# Fitting a nanobody to an acidic and aromatic surface

How can a binder cover oily side chains when charged groups beside them prefer to stay in water? This site on a PIN domain-containing protein from Algoriphagus poses that problem: its helices and an adjoining loop mix phenylalanines and leucines with aspartates and glutamates.

Target sequence: MVSSFFLDSDVILDFLLDRNPFNFSADEIFEKGYNRNIQIFFSSLTVANIHYLLRKQYGNDGALNKIAELLSFCQILPVTEKEIFDAIKSGFSDFEYAIQYFTAIQNSDIKGIITRNLSDYKKSKIPVFSPESFLSTFK

Starting nanobody: QLQLVESGGGLVQAGGSLRLSCTASGSAKSMGWFRQGPGKEREFVAVIDFSDGNKYYVDSVKGRFTISRDNAKNTLYLQMNSLKSEDTAVYYCAARVKGVRLYKAYWGKGTRVTVSS

Folding the sequences together gives this model.
């Protein structure tokens, strides 16, 4: 029923690591996810990255608790061999962003990608939003 | 529910100065100023994180704008010097407050700043 969006790693980290000044918009996006106004997706690759970075601030158990809380209202998409090969062949300028893109499009219900790095998704066939442009759609 | 009330906007000539004020109805972890120019997205201007006192500015305002706080009055300020036409925008005060599980961002209604050339 609600629209689905894929979040790039940067927005998730802004929220979980409380990164100023980006955390203001990240808070709003995750509040919409928590309140079921949108369905948030992110990649399985992102989960490993956020644990590594969260562990430095919160320890292993703290990081796992933060991830579990996030997964209570967000969903994971798998990064498989298909996404990797598609990314290799893609012509994206950055391999990690290519992986994220092909992961996002495996689910046709996803309406767009939310990221602070719009230029890295320049080849996207689905809409790409900055956090601020995304939030402007909820006036 | 935190309420934020901005004031201090107005019409000013390029090179001039304005001071914006934002009064908060309660405590926040961090507060800041954001702006939205004509036909543009809301953009970050300046933030103070009250947990460590660190201040953050967008590059285009560094050296010209100063963010500050009066703790006794629960008021945030933005001193804007050497104003340029590209600073023309509605300026919003924002605050982040710890909720039950998530931080929540609160926004004021905005105060208009117009810089004429």
């Amino acid at each position: 029923m609600v629209s689905s969006f894929f979040l790039d790693s940067d927005v998730i980290l802004d929220f979980l690591l409380d990164r100023n000044p980006f955390n203001f918009s990240a808070d709003e996006i995750f509040e919409k996810g928590y309140n079921r106004n949108i369905q948030i997706f992110f990649s399985s690759l992102t989960v490993a990255n956020i644990h590594y970075l969260l562990r430095k601030q919160y320890g292993n158990d703290g990081a796992l608790n933060k991830i579990a809380e996030l997964l209570s209202f967000c969903q994971i998409l798998p990064v498989t061999e298909k996404e990797i090969f598609d990314a290799i062949k893609s012509g994206f300028s950055d391999f990690e962003y290519a992986i994220q893109y092909f992961t996002a499009i495996q689910n046709s219900d996803i309406k767009g990608i939310i990221t602070r790095n719009l230029s890295d998704y320049k080849k996207s066939k689905i809409p790409v939003f900055s956090p601020e442009s995304f939030l402007s759609t909820f006036k | 529910q935190l309420q934020l009330v901005e004031s201090g906007g107005g019409l000013v000539q390029a090179g001039g100065s304005l001071r914006l004020s934002c009064t908060a109805s309660g405590s926040a972890k961090s507060m800041g100023w954001f702006r939205q120019g004509p036909g543009k997205e809301r953009e970050f201007v300046a933030v103070i994180d009250f947990s460590d006192g660190n201040k953050y500015y967008v590059d285009s305002v560094k050296g010209r704008f100063t963010i500050s706080r009066d703790n006794a009055k629960n008021t945030l300020y933005l001193q804007m010097n050497s104003l340029k036409s590209e600073d023309t925008a509605v300026y919003y005060c924002a605050a982040r407050v710890k909720g039950v599980r998530l931080y929540k961002a609160y926004w004021g209604k905005g105060t208009r700043v117009t810089v004429s050339s």

All structures and binding effects here are computed, not measured. Numbering runs sequentially along each chain, without an antibody scheme. Each mutant is compared with its parent, the best design so far.

## K104R

What happens when arginine replaces Lys104 in CDR3, the binder's third binding loop?

Result: K104R is predicted to be tolerated, with no clear change. Lysine rests against target Glu31, and arginine forms a salt bridge with it. Both are positive, which may explain the tie. The parent keeps lysine.

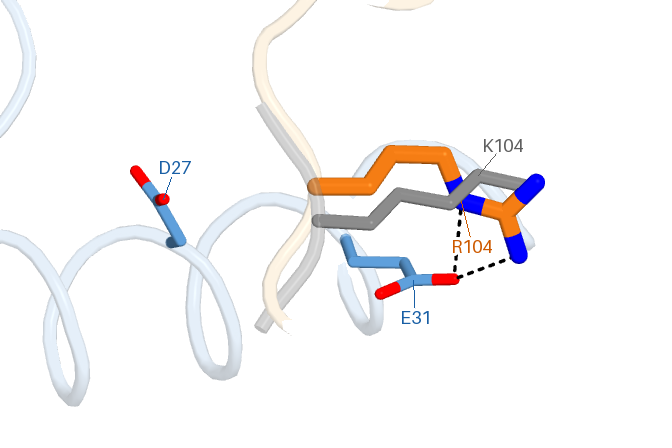
K104R beside target Asp27 and Glu31, with the old side chain gray, the new one orange and target residues blue. Each close-up shows one of several predicted models, with close polar atoms joined by dashes; the text counts only contacts that most of the models share.

## Y103T+K104Y

How does the binder fare with threonine at 103 and tyrosine at 104?

Result: The mutant is far less likely to bind, by the model, and is dropped. Tyr103 grazes target Asp27, whereas Thr103 has no lasting contact. Position 104 moves from target Glu31 to Asp27. Losing a positive charge among these acids is a plausible cost, although neither replacement is isolated.

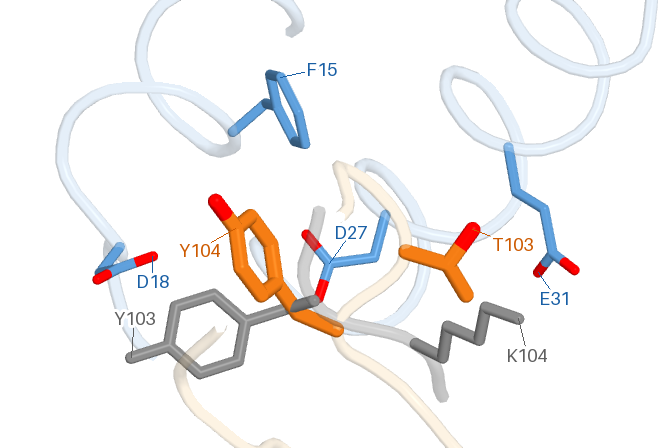
Y103T+K104Y with target Phe15, Asp18, Asp27 and Glu31.

## V47M+A94M

Binder Val47 and Ala94 both touch target Phe24. What if both become methionine?

Result: The pair is predicted to be severely damaging, and the parent stands. No reliable bound arrangement emerges, so new contacts cannot be assigned. The longer chains may together crowd the target's ring.

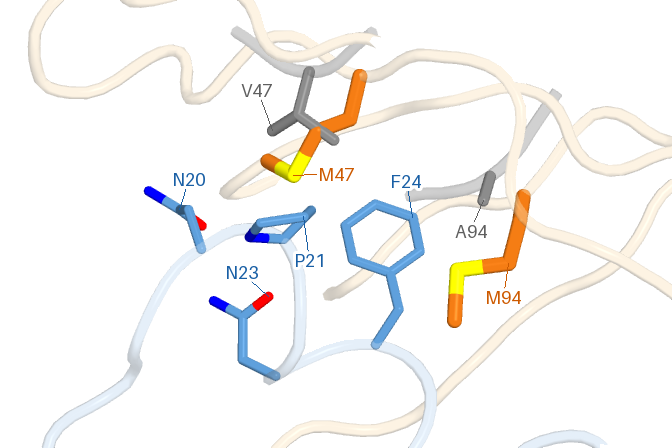
V47M+A94M with target Asn20, Pro21, Asn23 and Phe24.

## D49H+A94F

What follows from histidine at binder position 49 and phenylalanine at 94?

Result: By the model, binding becomes far less likely, so neither is kept. In the parent, Asp49 hydrogen-bonds to target Asn20 despite lying near the similarly charged Asp18, and Ala94 meets target Phe24. The mutant cannot be placed with confidence. A lost hydrogen bond, added bulk or both could be responsible.

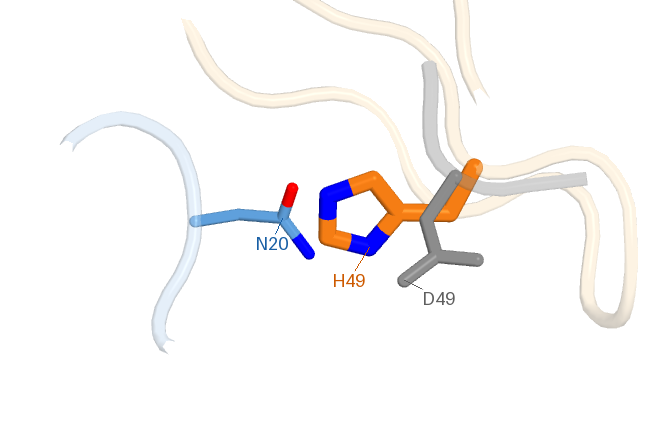
D49H laid onto the parent's pose, beside target Asn20.

## A94Y+L102M

Suppose binder Ala94 becomes tyrosine and Leu102 becomes methionine. What is the effect?

Result: This combination is predicted to be damaging and is set aside. Met102 retains target Phe15 and Tyr34 and adds Phe30 and Glu31. Tyr94 still meets target Phe24, and binder Ala105 joins it, but Val47 loses that ring. Binder Glu41 also loses its hydrogen bond to target Ser130, and Arg96 its packing against target Asp27. The gains seem to come at the price of a disturbed fit elsewhere.

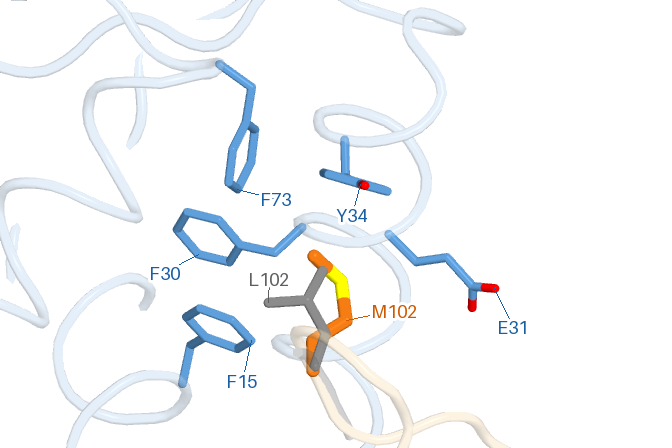
L102M among target Phe15, Phe30, Glu31, Tyr34 and Phe73.

## R101F

Binder Arg101 only brushes target Tyr34 and Glu69. How does phenylalanine compare?

Result: R101F is predicted to be advantageous and becomes the parent. The ring lies against target Glu69 and Phe73, although binder Arg96 stops packing against target Asp27. Despite the nearby acid, this helix appears to suit an aromatic face better than a flexible, charged chain.

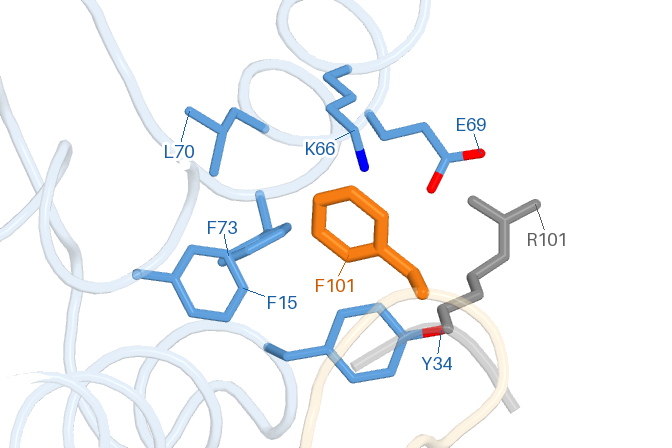
R101F with target Phe15, Tyr34, Lys66, Glu69, Leu70 and Phe73.

## L102V

What does shortening binder Leu102 to valine do?

Result: The model makes this mutant less likely to bind, so leucine stays. Valine keeps target Phe15 and Tyr34 and adds Glu31, so the contacts alone do not explain the decline. A shorter, beta-branched chain may fill the space less well.

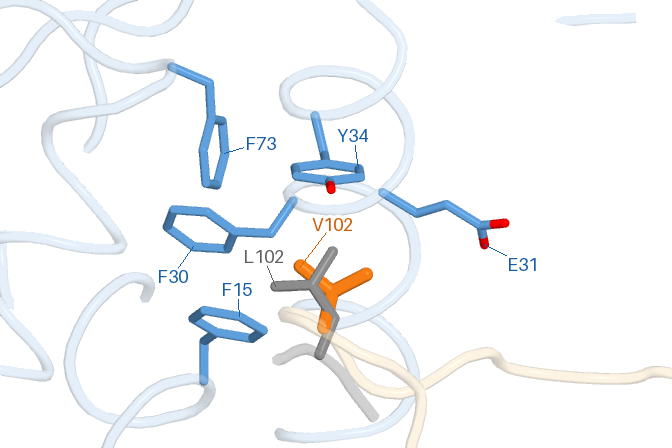
L102V among target Phe15, Phe30, Glu31, Tyr34 and Phe73.

## Y56L+A105V

How does the binder respond to leucine at 56 together with valine at 105?

Result: Binding is more likely, by the model, and both replacements carry forward. Leu56 touches target Asn20 as tyrosine does. Ala105 only skims target Phe24, Asp27 and Glu28, while valine settles against Phe24 and Glu28. Binder Leu102 gains target Glu31, and Arg42 loses its salt bridge to target Glu28. Valine plausibly fills a small gap, but its share of the gain is unknown.

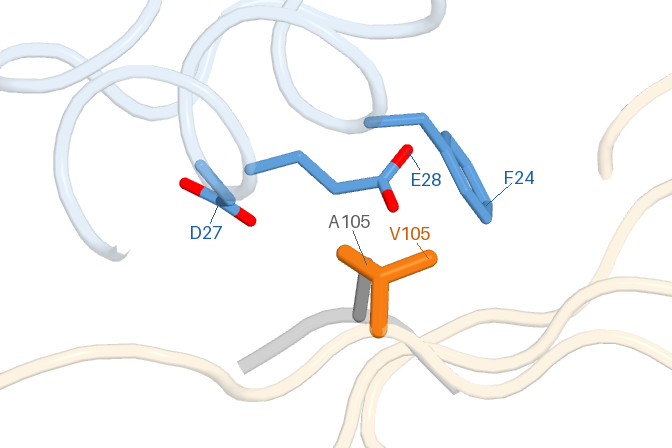
A105V beside target Phe24, Asp27 and Glu28.

## V47Y+R96Y

What if tyrosines replace binder Val47 and Arg96?

Result: The change is predicted to be strongly damaging and is discarded. In the parent, Arg96 forms salt bridges with target Asp18 and Asp27 and lies along Asn23 and Phe24, while binder Val47 also touches that ring. The mutant yields no dependable complex. Lost charge pairing and crowding are both possible causes.

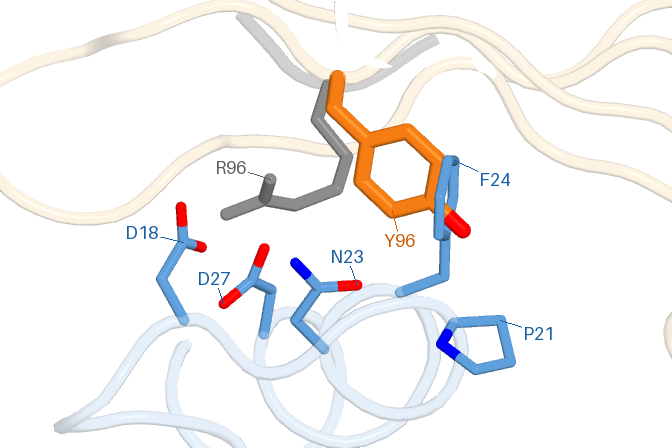
R96Y laid onto the parent's pose, with target Asp18, Pro21, Asn23, Phe24 and Asp27.

## F101R+V105A

What comes of returning binder positions 101 and 105 to their starting residues?

Result: This mutant is much less likely to bind, by the model, and the parent remains. Phe101 contacts target Tyr34, Glu69 and Phe73, but arginine keeps only Tyr34. Position 105 exchanges target Phe24 and Glu28 for Asp27. Gains elsewhere, including the restored salt bridge from binder Arg42 to target Glu28, apparently cannot make up for the lost nonpolar packing.

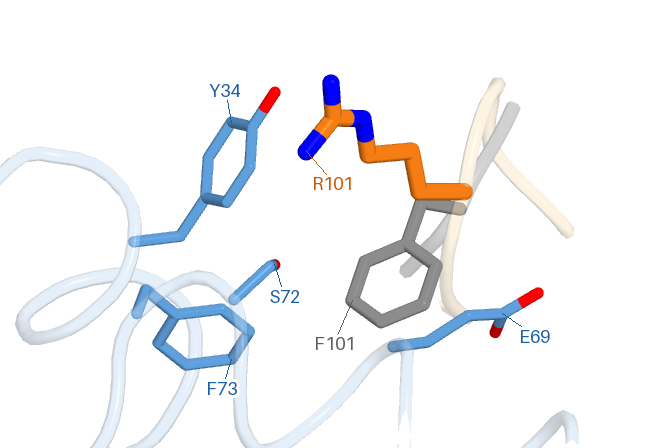
F101R with target Tyr34, Glu69, Ser72 and Phe73.

## A28S+Y103V

Binder Ala28 becomes serine and Tyr103 becomes valine. Which way does the prediction move?

Result: The pair is predicted to be advantageous and defines the new parent. Binder position 28 has no persistent target contact in either form. Val103 sits against target Asp27, which tyrosine only grazes along with Asp18. Meanwhile, binder Phe101 trades target Tyr34 for Phe15 and Leu70. The loop may seat that ring better, though either replacement could contribute.

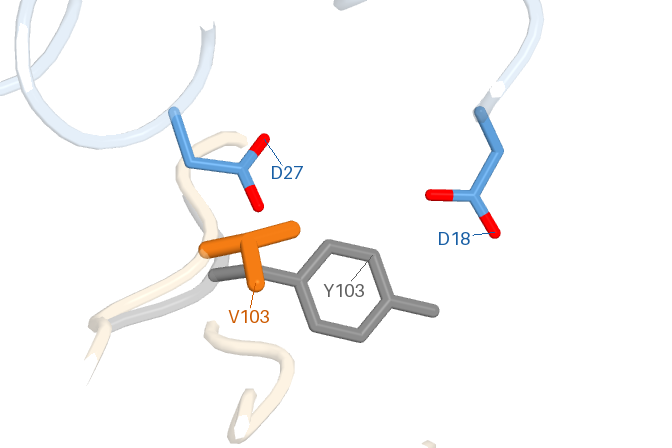
Y103V beside target Asp18 and Asp27.

## K29R+D49G

Binder Lys29 and Asp49 both lie near target Asp18. What happens with arginine and glycine in their places?

Result: The prediction is severely damaging, and neither replacement is retained. Arg29 preserves the salt bridge to target Asp18. Gly49 removes the like-charge pairing but also the hydrogen bond to target Asn20, while binder Glu41 gains one to target Ser130. Aspartate's bond may outweigh its repulsion, or glycine may loosen the loop; an effect of arginine cannot be excluded.

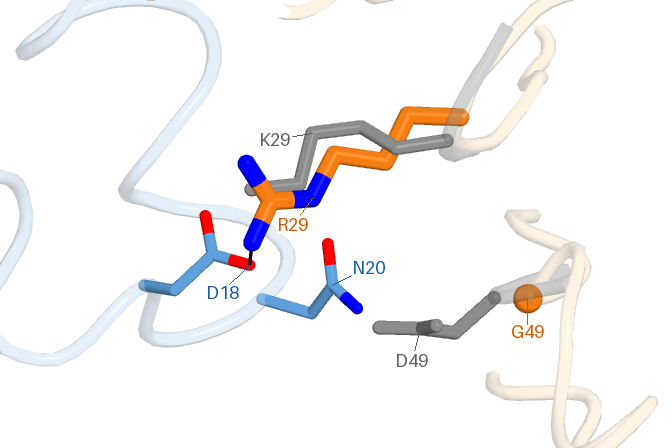
K29R+D49G with target Asp18 and Asn20.

## G32L

Binder Gly32 lies just within reach of target Phe24. What does leucine do here?

Result: G32L makes binding far less likely, by the model, so glycine stays. Leucine reaches the target's ring, but binder Phe34 loses contact with it. The new side chain appears to intrude on space that the ring needs.

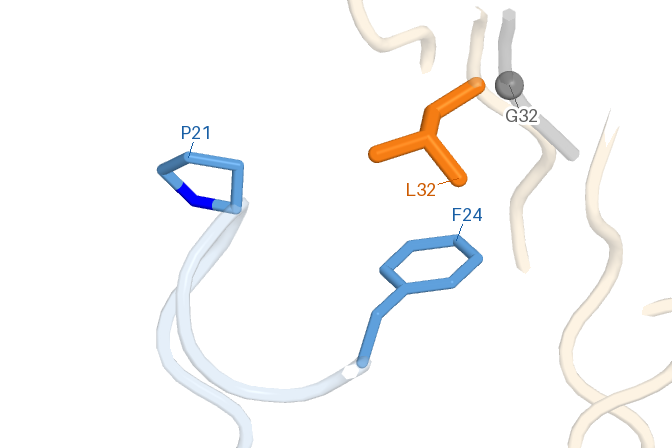
G32L beside target Pro21 and Phe24.

## F101I

How does isoleucine compare with phenylalanine at binder position 101?

Result: F101I is predicted to be damaging and is not adopted. Phenylalanine spans target Phe15, Leu16, Glu69, Leu70 and Phe73, whereas isoleucine meets only Tyr34. Binder Trp107 gains packing against target Glu28, without offsetting the loss. Hydrophobicity alone seems insufficient, and the ring's reach and flatness probably matter.

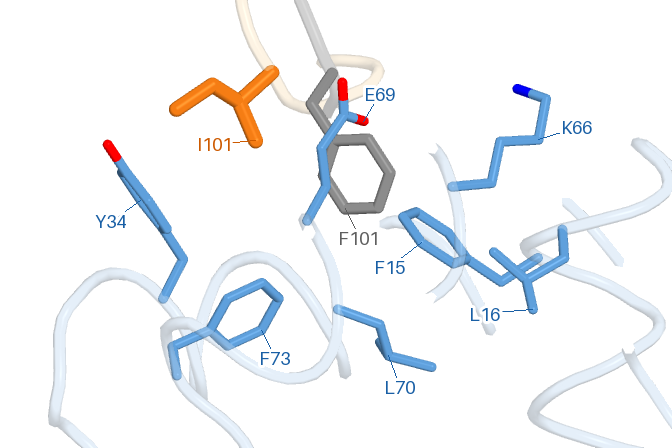
F101I with target Phe15, Leu16, Tyr34, Lys66, Glu69, Leu70 and Phe73.

## L56Y+K98P

What if binder position 56 returns to tyrosine while Lys98 becomes proline?

Result: By the model, this mutant is more likely to bind, and both replacements are kept. Position 56 touches target Asn20 either way, position 98 has no stable target contact, and binder Val47 loses its contact with Asn20. These contacts do not explain the gain. Proline might stiffen CDR3 in a useful shape, but it is not tested alone.

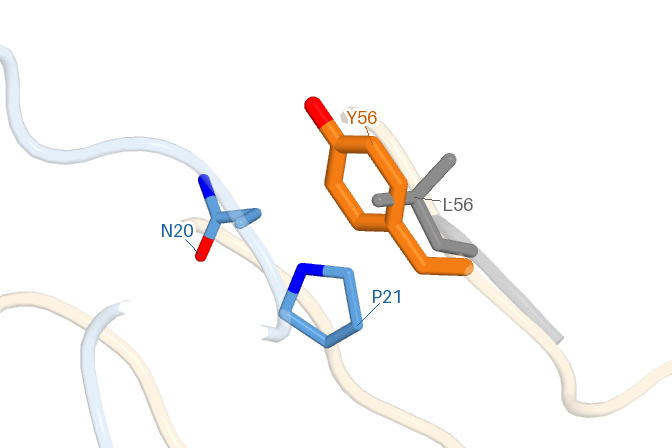
L56Y beside target Asn20 and Pro21.

## A28S+K98P+R101F+Y103V+A105V

These net replacements give the best design overall. By the model, it is far more likely to bind than the starting nanobody, and its interface is predicted with confidence.

Final sequence: QLQLVESGGGLVQAGGSLRLSCTASGSSKSMGWFRQGPGKEREFVAVIDFSDGNKYYVDSVKGRFTISRDNAKNTLYLQMNSLKSEDTAVYYCAARVPGVFLVKVYWGKGTRVTVSS

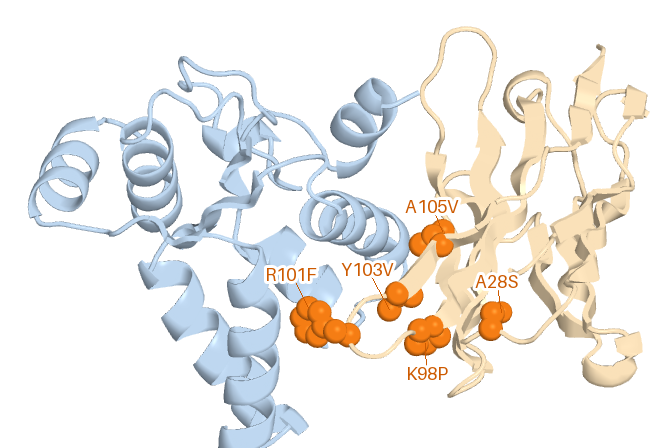
The whole final complex, with the target pale blue, the binder pale orange and side chains that differ from the start as orange spheres.

## What this target wants from a binder

The predictions favor a close fit around target Phe24, made by binder Phe34, Val47, Ala94, Arg96 and Val105, with Gly32 leaving room. They also favor an aromatic ring at binder 101, facing target Phe15, Leu16, Leu70 and Phe73, and leucine at 102, against target Phe15, Phe30 and Tyr34.

Around this packing, positive binder residues pair with target acids: Lys29 with Asp18, Arg96 with Asp18 and Asp27, Arg42 with Glu28, and lysine or arginine at 104 with Glu31. Binder Asp49 and Trp107 supply hydrogen bonds to target Asn20 and Glu28, respectively.

In the binder, the predictions argue against leucine at 32, arginine or isoleucine at 101, and valine at 102. Less certainly, because the evidence comes from paired replacements, they discourage enlarging 47 or 94 and giving up Asp49, Arg96 or the positive charge at 104.